Fitting a minibinder to a putative ketoacyl reductase

This site on a putative ketoacyl reductase poses a mixed chemical problem. Stretches rich in proline, glycine and alanine offer few large side chains to grip, and they lie among greasy leucines and charged arginines. A binder must cover nonpolar surface without stranding polar groups away from water. Every structure and outcome here is computed rather than measured, each effect coming from a comparison of predicted interfaces.

Target sequence: MSTLAIVGAGPQLGRAIGRRFAAEGVDVALIARSRTTLQAVADDLSDMGVRAEAFPADVTDRPALHAALTAAEERLGPIDILEYSPAPSPADLSRAPLVEATKVTVDSVLAQLDLYLLGGVAAVQHVLPGMLERGTGTILISSGAGSGPMIAPHVANVQIATGGMRNWILNLHAALSGTGVYAAHVAIAAFIGQGGHDSQPQTIAEAYWRLHTGRTEAELVIQDLPDDYLERGLADKFVEP

Starting binder: GARAALKAAMELFKEKSREKQRRETADDGDNAEEERELNEKDIAQVEEMFEKMAEKGEEETRKAIPLLLYLFSLMFK

Predicted structure:
Amino acid sequence: MSTLAIVGAGPQLGRAIGRRFAAEGVDVALIARSRTTLQAVADDLSDMGVRAEAFPADVTDRPALHAALTAAEERLGPIDILEYSPAPSPADLSRAPLVEATKVTVDSVLAQLDLYLLGGVAAVQHVLPGMLERGTGTILISSGAGSGPMIAPHVANVQIATGGMRNWILNLHAALSGTGVYAAHVAIAAFIGQGGHDSQPQTIAEAYWRLHTGRTEAELVIQDLPDDYLERGLADKFVEP
Amino acid sequence: GARAALKAAMELFKEKSREKQRRETADDGDNAEEERELNEKDIAQVEEMFEKMAEKGEEETRKAIPLLLYLFSLMFK
Repeated sequence: MSTLAIVGAGPQLGRAIGRRFAAEGVDVALIARSRTTLQAVADDLSDMGVRAEAFPADVTDRPALHAALTAAEERLGPIDILEYSPAPSPADLSRAPLVEATKVTVDSVLAQLDLYLLGGVAAVQHVLPGMLERGTGTILISSGAGSGPMIAPHVANVQIATGGMRNWILNLHAALSGTGVYAAHVAIAAFIGQGGHDSQPQTIAEAYWRLHTGRTEAELVIQDLPDDYLERGLADKFVEP
Repeated sequence: GARAALKAAMELFKEKSREKQRRETADDGDNAEEERELNEKDIAQVEEMFEKMAEKGEEETRKAIPLLLYLFSLMFK
């Protein structure tokens, strides 16, 4: 019996990943700030016949994140699969403002590192030793396309954090060769739930399951933007279904 | 055009942000109105950023659209 921890669990992607793994009999621990969102997802997953439980925590509060992961292990057993995909709110943008590339300051970078990257480091630090001892584990870390392929100077401080996260996971993938533990980065260039087939949460969740079972790619890019989206604009895709 | 596309995407961003805020404060009774007002302030800051880009012309407006997509990819999972 396996346990998946979803850190940064939300009602779209996190729920869909949880459902995909629960369909395979995987128990699910849900970690994020919103108790209401987590409980709704936990209830939905429990209806599928697995154990699914909510462990509210803010990833920027490292002791709380560690305590949530420990509680998940106590209730559901060792974490065999970690998925990390933080989803900030507009309130987070007030605390960690978007900063254009020529205006980046040390503090504006630190705020974005705290919001996106450092929770991932803490979560992996928590689960990885046990995975290595057991000789099995999966670590999947998700970010947007701006982590590598997209140049977006108006949000440059965010790109520092997500770019660093991507780079770290690619190196972790290489370092874990031969250990039985698999790590991959997922770059999502899609409006989750708003675009076509490849943007749908359940389609994306299937890709996470394929990574987990295939255990080969260091990175998967999920792309559901039209080739000419800069020329035509995105409203044509979303306004004219 | 590019300006219409940005406007439509901004309206969707605002709708999703308000849905998320209402969901996250559903249990929080006394704080719900304060959180709503803070959320509206944050939405306005994002909107102002994109309006400033649009004022610079069609090329900058086209660049604004992928940035708004990026915010969606981070915020509404």

The binder has 77 residues and three helices, and it begins without a reliable placement on the target. Each candidate is made from the parent, the best design so far.

1. The substitution is K to I at position 20, in helix 1, where the lysine has no assignable contacts. The binder bearing it is predicted to perform like the parent. The isoleucine finds no consistent partner on the target, and the lysine stays.

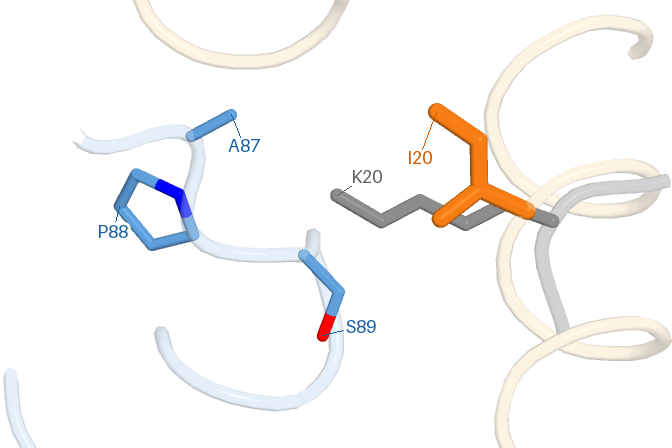
K to I at position 20, with the old side chain gray, the new one orange, and target A87, P88 and S89 blue. In every panel, a dashed line is a polar contact in that particular model; the text goes by what most predictions agree on, which may be fewer bonds.

2. Next comes M to L at position 75, in helix 3 of the still unplaced parent. This candidate is predicted to bind about as strongly as the parent. The leucine rests against target P90, apparently too little to anchor the binder, and is not kept.

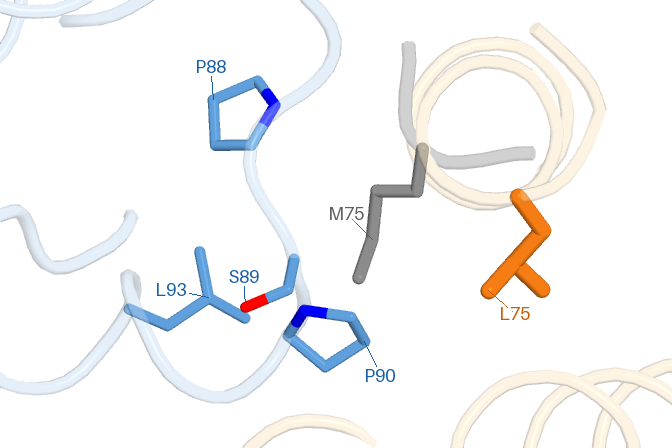
M to L at position 75, with target P88, S89, P90 and L93.

3. This candidate pairs D to L at position 27, in helix 1, with L to R at position 69, in helix 3. Neither old residue has dependable contacts. The variant is modelled as a compromised binder and is dropped. It too lacks a reliable placement, so contacts cannot explain the decline.

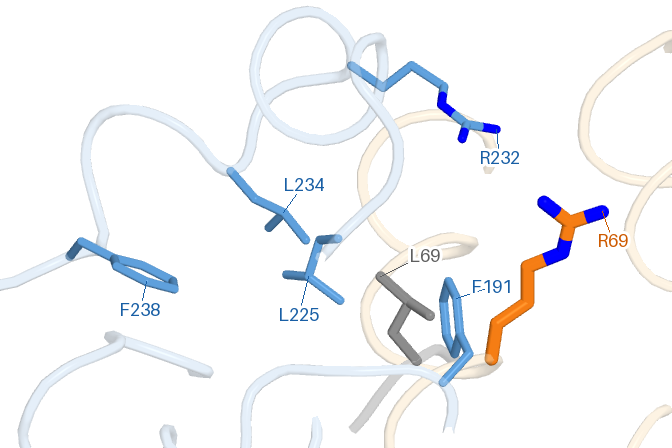
L to R at position 69, with target F191, L225 and L234.

4. Q to E at position 45 puts a charge on helix 2, where the glutamine's partners are undefined. Predicted binding is worse than that of the parent. The placement remains uncertain, leaving no structural explanation, and the glutamine stays.

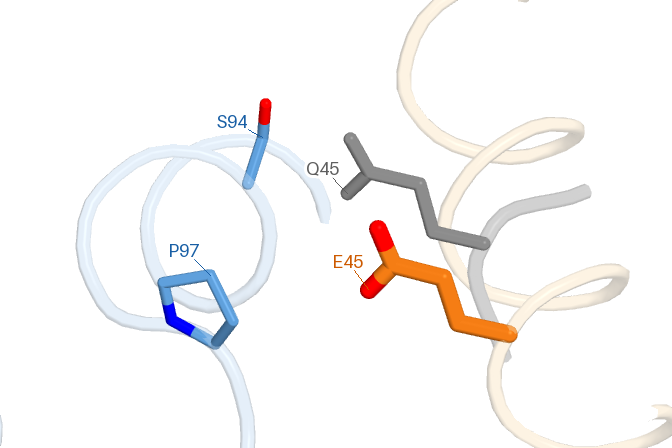
Q to E at position 45, with target S94 and P97.

5. P to Y at position 66 replaces a helix 3 proline with no assignable contacts. The binder bearing it is predicted to outperform the parent and takes its place. The tyrosine lies against target L225 and L230. It may help both by covering these leucines and by restoring the backbone NH that proline lacks, steadying the helix.

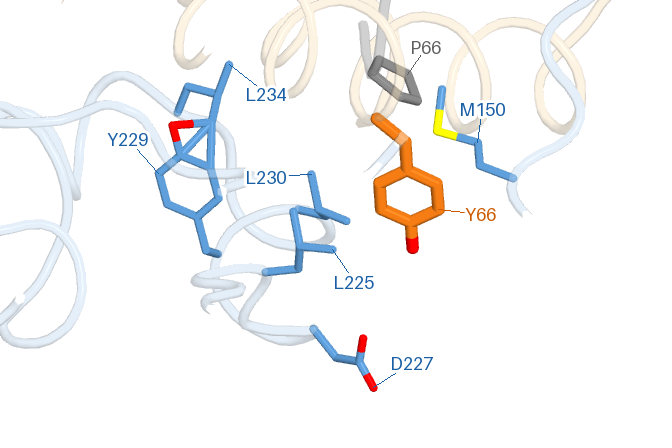
P to Y at position 66, with target L225, Y229 and L230.

6. Consider D to H at position 42, in helix 2. The aspartate touches target L93 and S94 and hydrogen bonds to the serine's side chain and backbone. This candidate is predicted to bind more strongly and becomes the parent. Histidine gives up those bonds but extends the packing to target P90 and L98. Binder E35 also gains a salt bridge to target R95. A largely neutral ring probably suits this nonpolar patch better than a carboxylate, which is costly to bury.

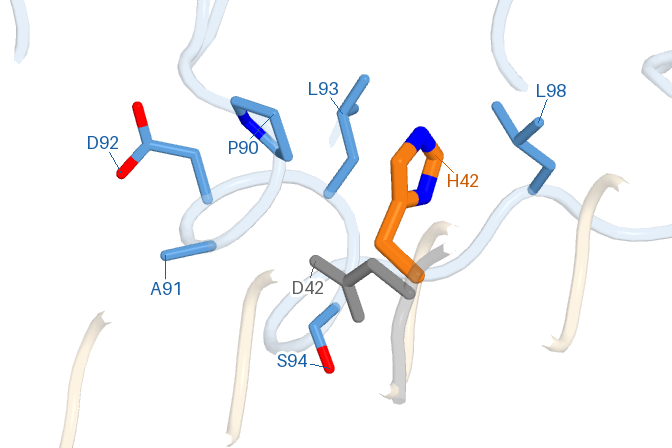
D to H at position 42, with target P90, L93, S94 and L98.

7. Y to T at position 70, in helix 3, removes a tyrosine that contacts target G144, G146, M150 and Q159 and hydrogen bonds to T162. The variant is modelled as equivalent to the parent, which stays. Threonine reaches only target G144, suggesting that the large ring brings little net benefit.

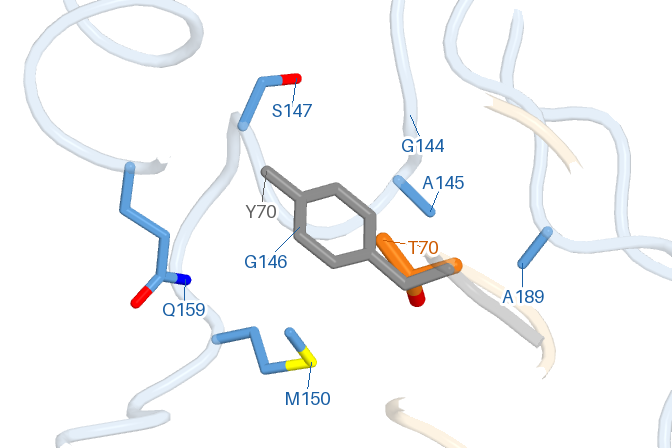
Y to T at position 70, with target G144, G146, M150 and Q159.

8. L to I at position 68 alters a helix 3 residue that only grazes target F191. Expected binding is on par with that of the parent. The isoleucine is equally peripheral, so side-chain branching probably matters little here. The leucine stays.

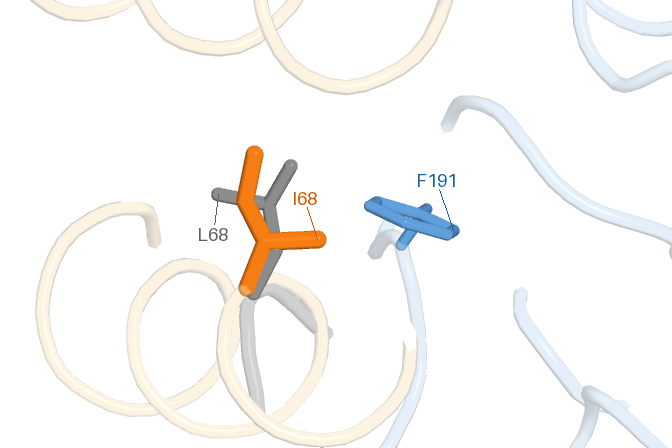
L to I at position 68, with target F191.

9. Helix 1 receives L to Y at position 12 and R to T at position 23. The leucine lies against target F191 and Q194, and the arginine against target P11. The binder bearing both is predicted to underperform the parent and is dropped. The tyrosine hydrogen bonds to target Q194 and trades F191 for F238, while the threonine only brushes target T37. Binder H42 also loses target P90. Lost packing may outweigh the gains, but neither substitution can be blamed alone.

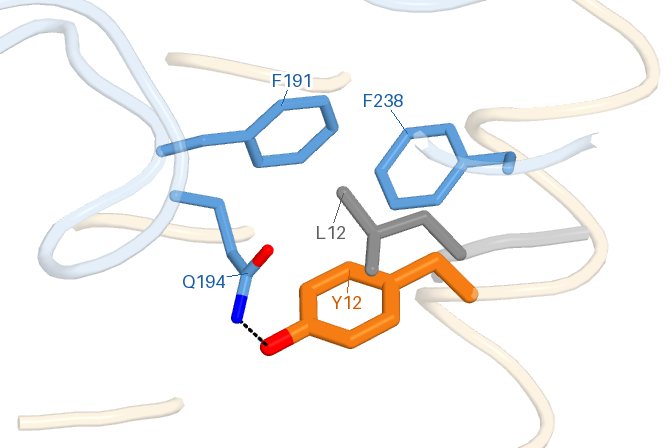
L to Y at position 12, with target F191, Q194 and F238.

10. Take D to P at position 27, in helix 1, where the aspartate hydrogen bonds to the side chain and backbone of target T36. This candidate is computed to bind about as strongly as the parent, which stays. Proline makes no lasting contact, so those bonds seem dispensable, perhaps because water replaces them readily.

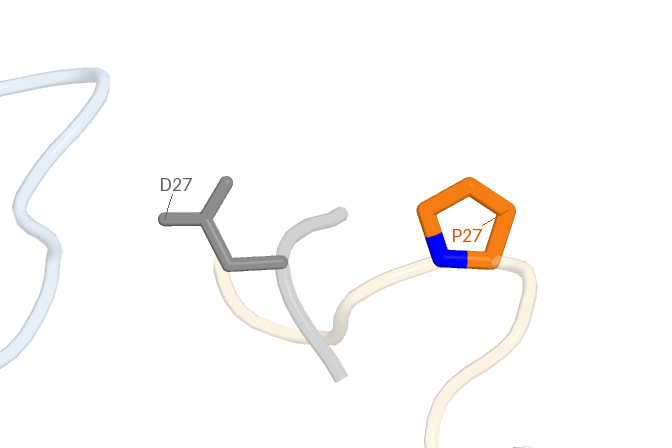
D to P at position 27, with the old binder laid onto the new pose and no target residue near enough to draw.

11. E to D at position 35, in helix 2, accompanies L to F at position 74, in helix 3. The glutamate forms a salt bridge with target R95, and the leucine sits against target Y116, S143, G144 and T162. The variant is modelled as a poorer binder and is dropped. The shorter aspartate loses the bridge, while phenylalanine exchanges target T162 for P86. Either the reduced reach or the added bulk could be responsible.

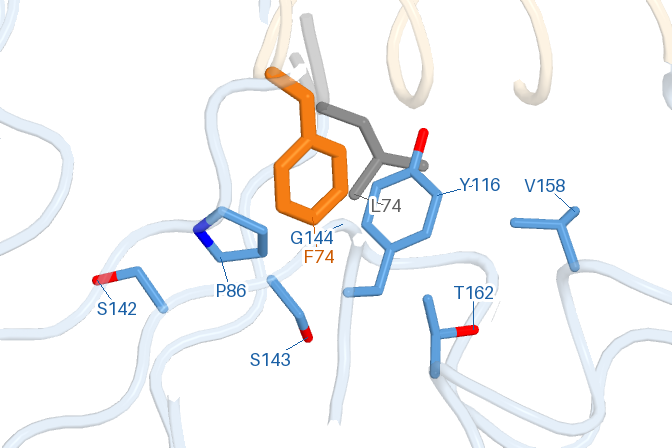
L to F at position 74, with target P86, Y116, S143 and G144.

12. A to V at position 5 enlarges a helix 1 residue that scarcely reaches target L234. Predicted binding is comparable to that of the parent. Valine merely skims target L230, probably too far out to bury useful surface, and is not kept.

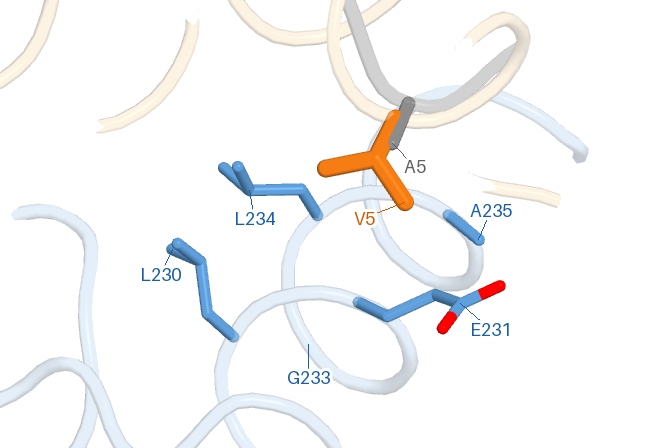
A to V at position 5, with target L230 and L234.

13. E to D at position 24 shortens a helix 1 side chain that forms a salt bridge with target R33. The binder bearing it is expected to perform like the parent, which stays. Aspartate makes only glancing contact with target R33 and S89, suggesting that this bridge contributes little.

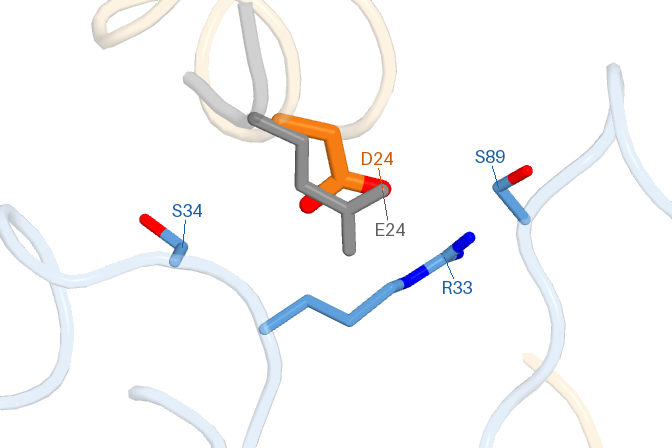
E to D at position 24, with target R33, S34 and S89.

14. Now consider N to T at position 39, in helix 2, with Y to E at position 70, in helix 3. The asparagine touches target P90, while the tyrosine contacts target G144, G146, M150, Q159 and T162. This candidate is predicted to bind more strongly, and both substitutions carry forward. Threonine still touches target P90. Glutamate retains target G144 and M150 and hydrogen bonds to the backbone of A145 and G146. Backbone NH groups are good partners for a carboxylate, a plausible source of the gain, though neither substitution is tested alone.

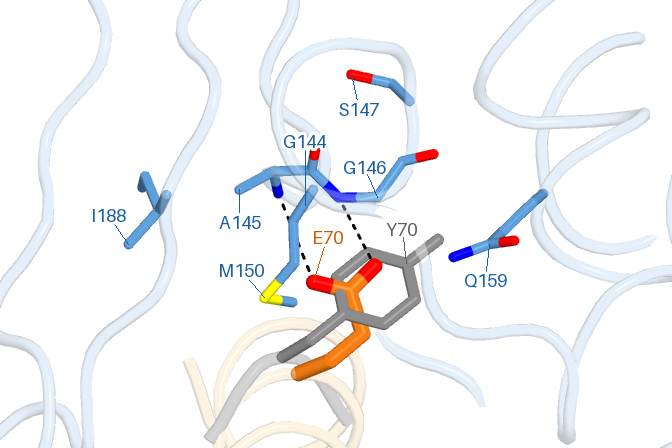
Y to E at position 70, with target G144, A145, G146 and M150.

15. K to Y at position 20 replaces a helix 1 lysine that now hydrogen bonds to the backbone of target A87 and P88 and touches S89 and P90. The variant is modelled as an improved binder and becomes the parent. Tyrosine keeps the bond to target A87 and lies along P88, S89 and P90. Its ring probably suits the prolines while its hydroxyl satisfies the backbone. The earlier isoleucine offers neither feature, though its parent is different.

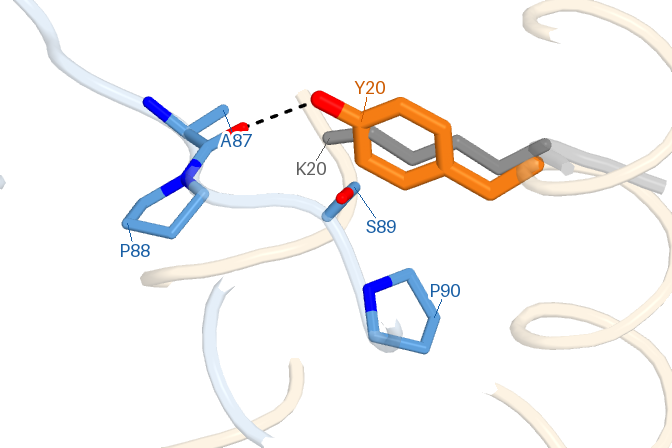
K to Y at position 20, with target A87, P88, S89 and P90.

16. E to W at position 24 replaces the helix 1 glutamate paired with target R33. Computed binding is worse than that of the parent, which stays. Tryptophan leans on target R33, but binder Y20 loses its hold on target A87, P88 and S89. Since aspartate gives up the salt bridge without evident cost, disturbance by the bulky ring is the likelier cause.

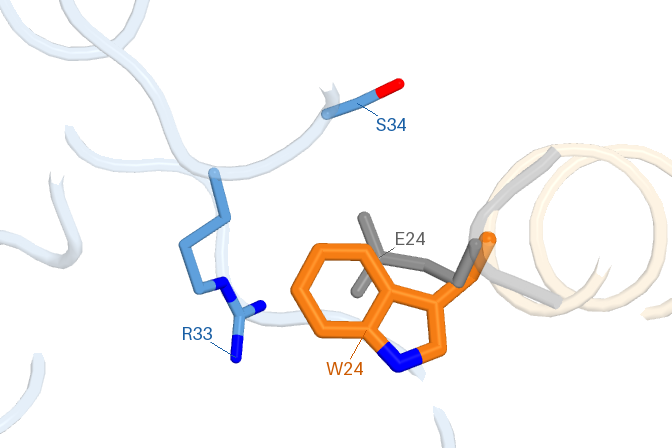
E to W at position 24, with target R33 and S34.

17. L to I at position 69 reshapes a helix 3 residue nestled against target A189, A190, F191 and L225. The binder bearing it is predicted to perform like the parent. Isoleucine keeps these neighbors and adds target P226, so the patch seems to accept either shape. The leucine stays.

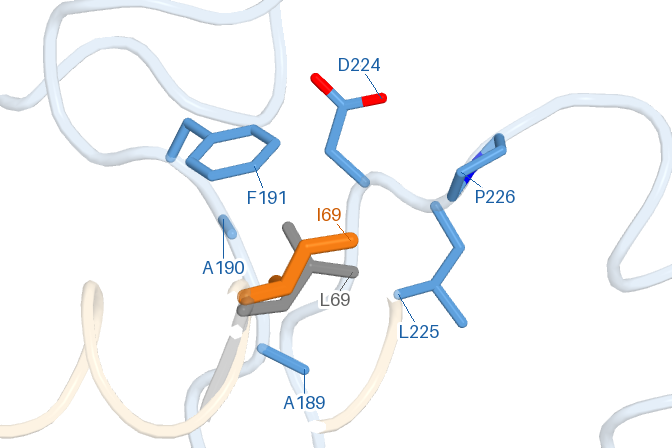
L to I at position 69, with target A189, A190, F191, L225 and P226.

18. K to R at position 77 changes the binder's terminal residue. The lysine makes backbone-to-backbone hydrogen bonds with target Q12, L13 and G14, touches L13 and S85, and bonds to the backbone of P86. This candidate is expected to bind about as strongly as the parent and is not kept. Arginine retains the backbone bonds to target Q12 and L13, loses those to G14 and P86, and bonds to S85 and the backbone of S143, apparently an even exchange.

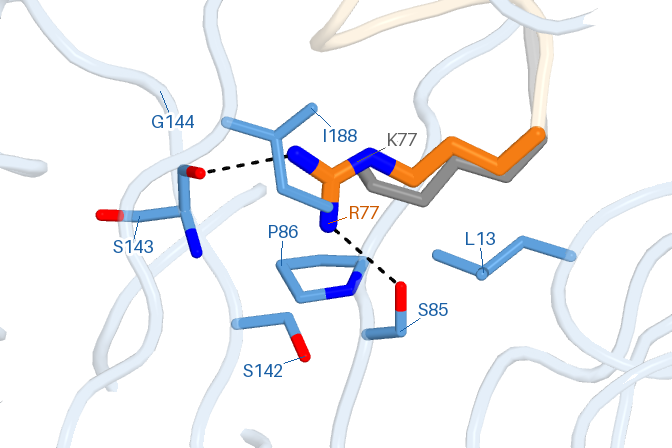
K to R at position 77, with target L13, S85, P86 and S143.

The best design is candidate 15, which is predicted to bind far better than the start and has a confidently modelled interface. It carries K to Y at position 20, N to T at 39, D to H at 42, P to Y at 66 and Y to E at 70.

Final sequence: GARAALKAAMELFKEKSREYQRRETADDGDNAEEERELTEKHIAQVEEMFEKMAEKGEEETRKAIYLLLELFSLMFK

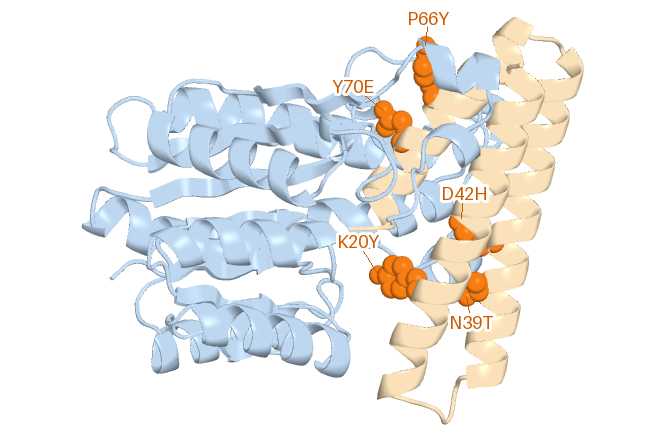
The final complex, with the target pale blue, the binder pale orange, and side chains that differ from the start as orange spheres.

For this target, the predictions favor rings on the proline and leucine surfaces: binder Y20 along target P88 to P90, binder H42 against target P90, L93 and L98, and binder Y66 beside target L225. They also favor binder E70, which meets the target backbone at A145 and G146, at least when paired with binder T39.

The rest of the modelled interface includes an aliphatic side chain at binder position 69, leucine or isoleucine alike, and a terminal residue, lysine or arginine, whose backbone bonds to target Q12 and L13. Binder L12, R23, E35 and L74 are worth retaining, though the evidence comes from paired substitutions. The predictions argue against proline at position 66, aspartate at 42 and tryptophan at 24, and they offer little reward for small nonpolar changes at the fringe positions 5 and 68.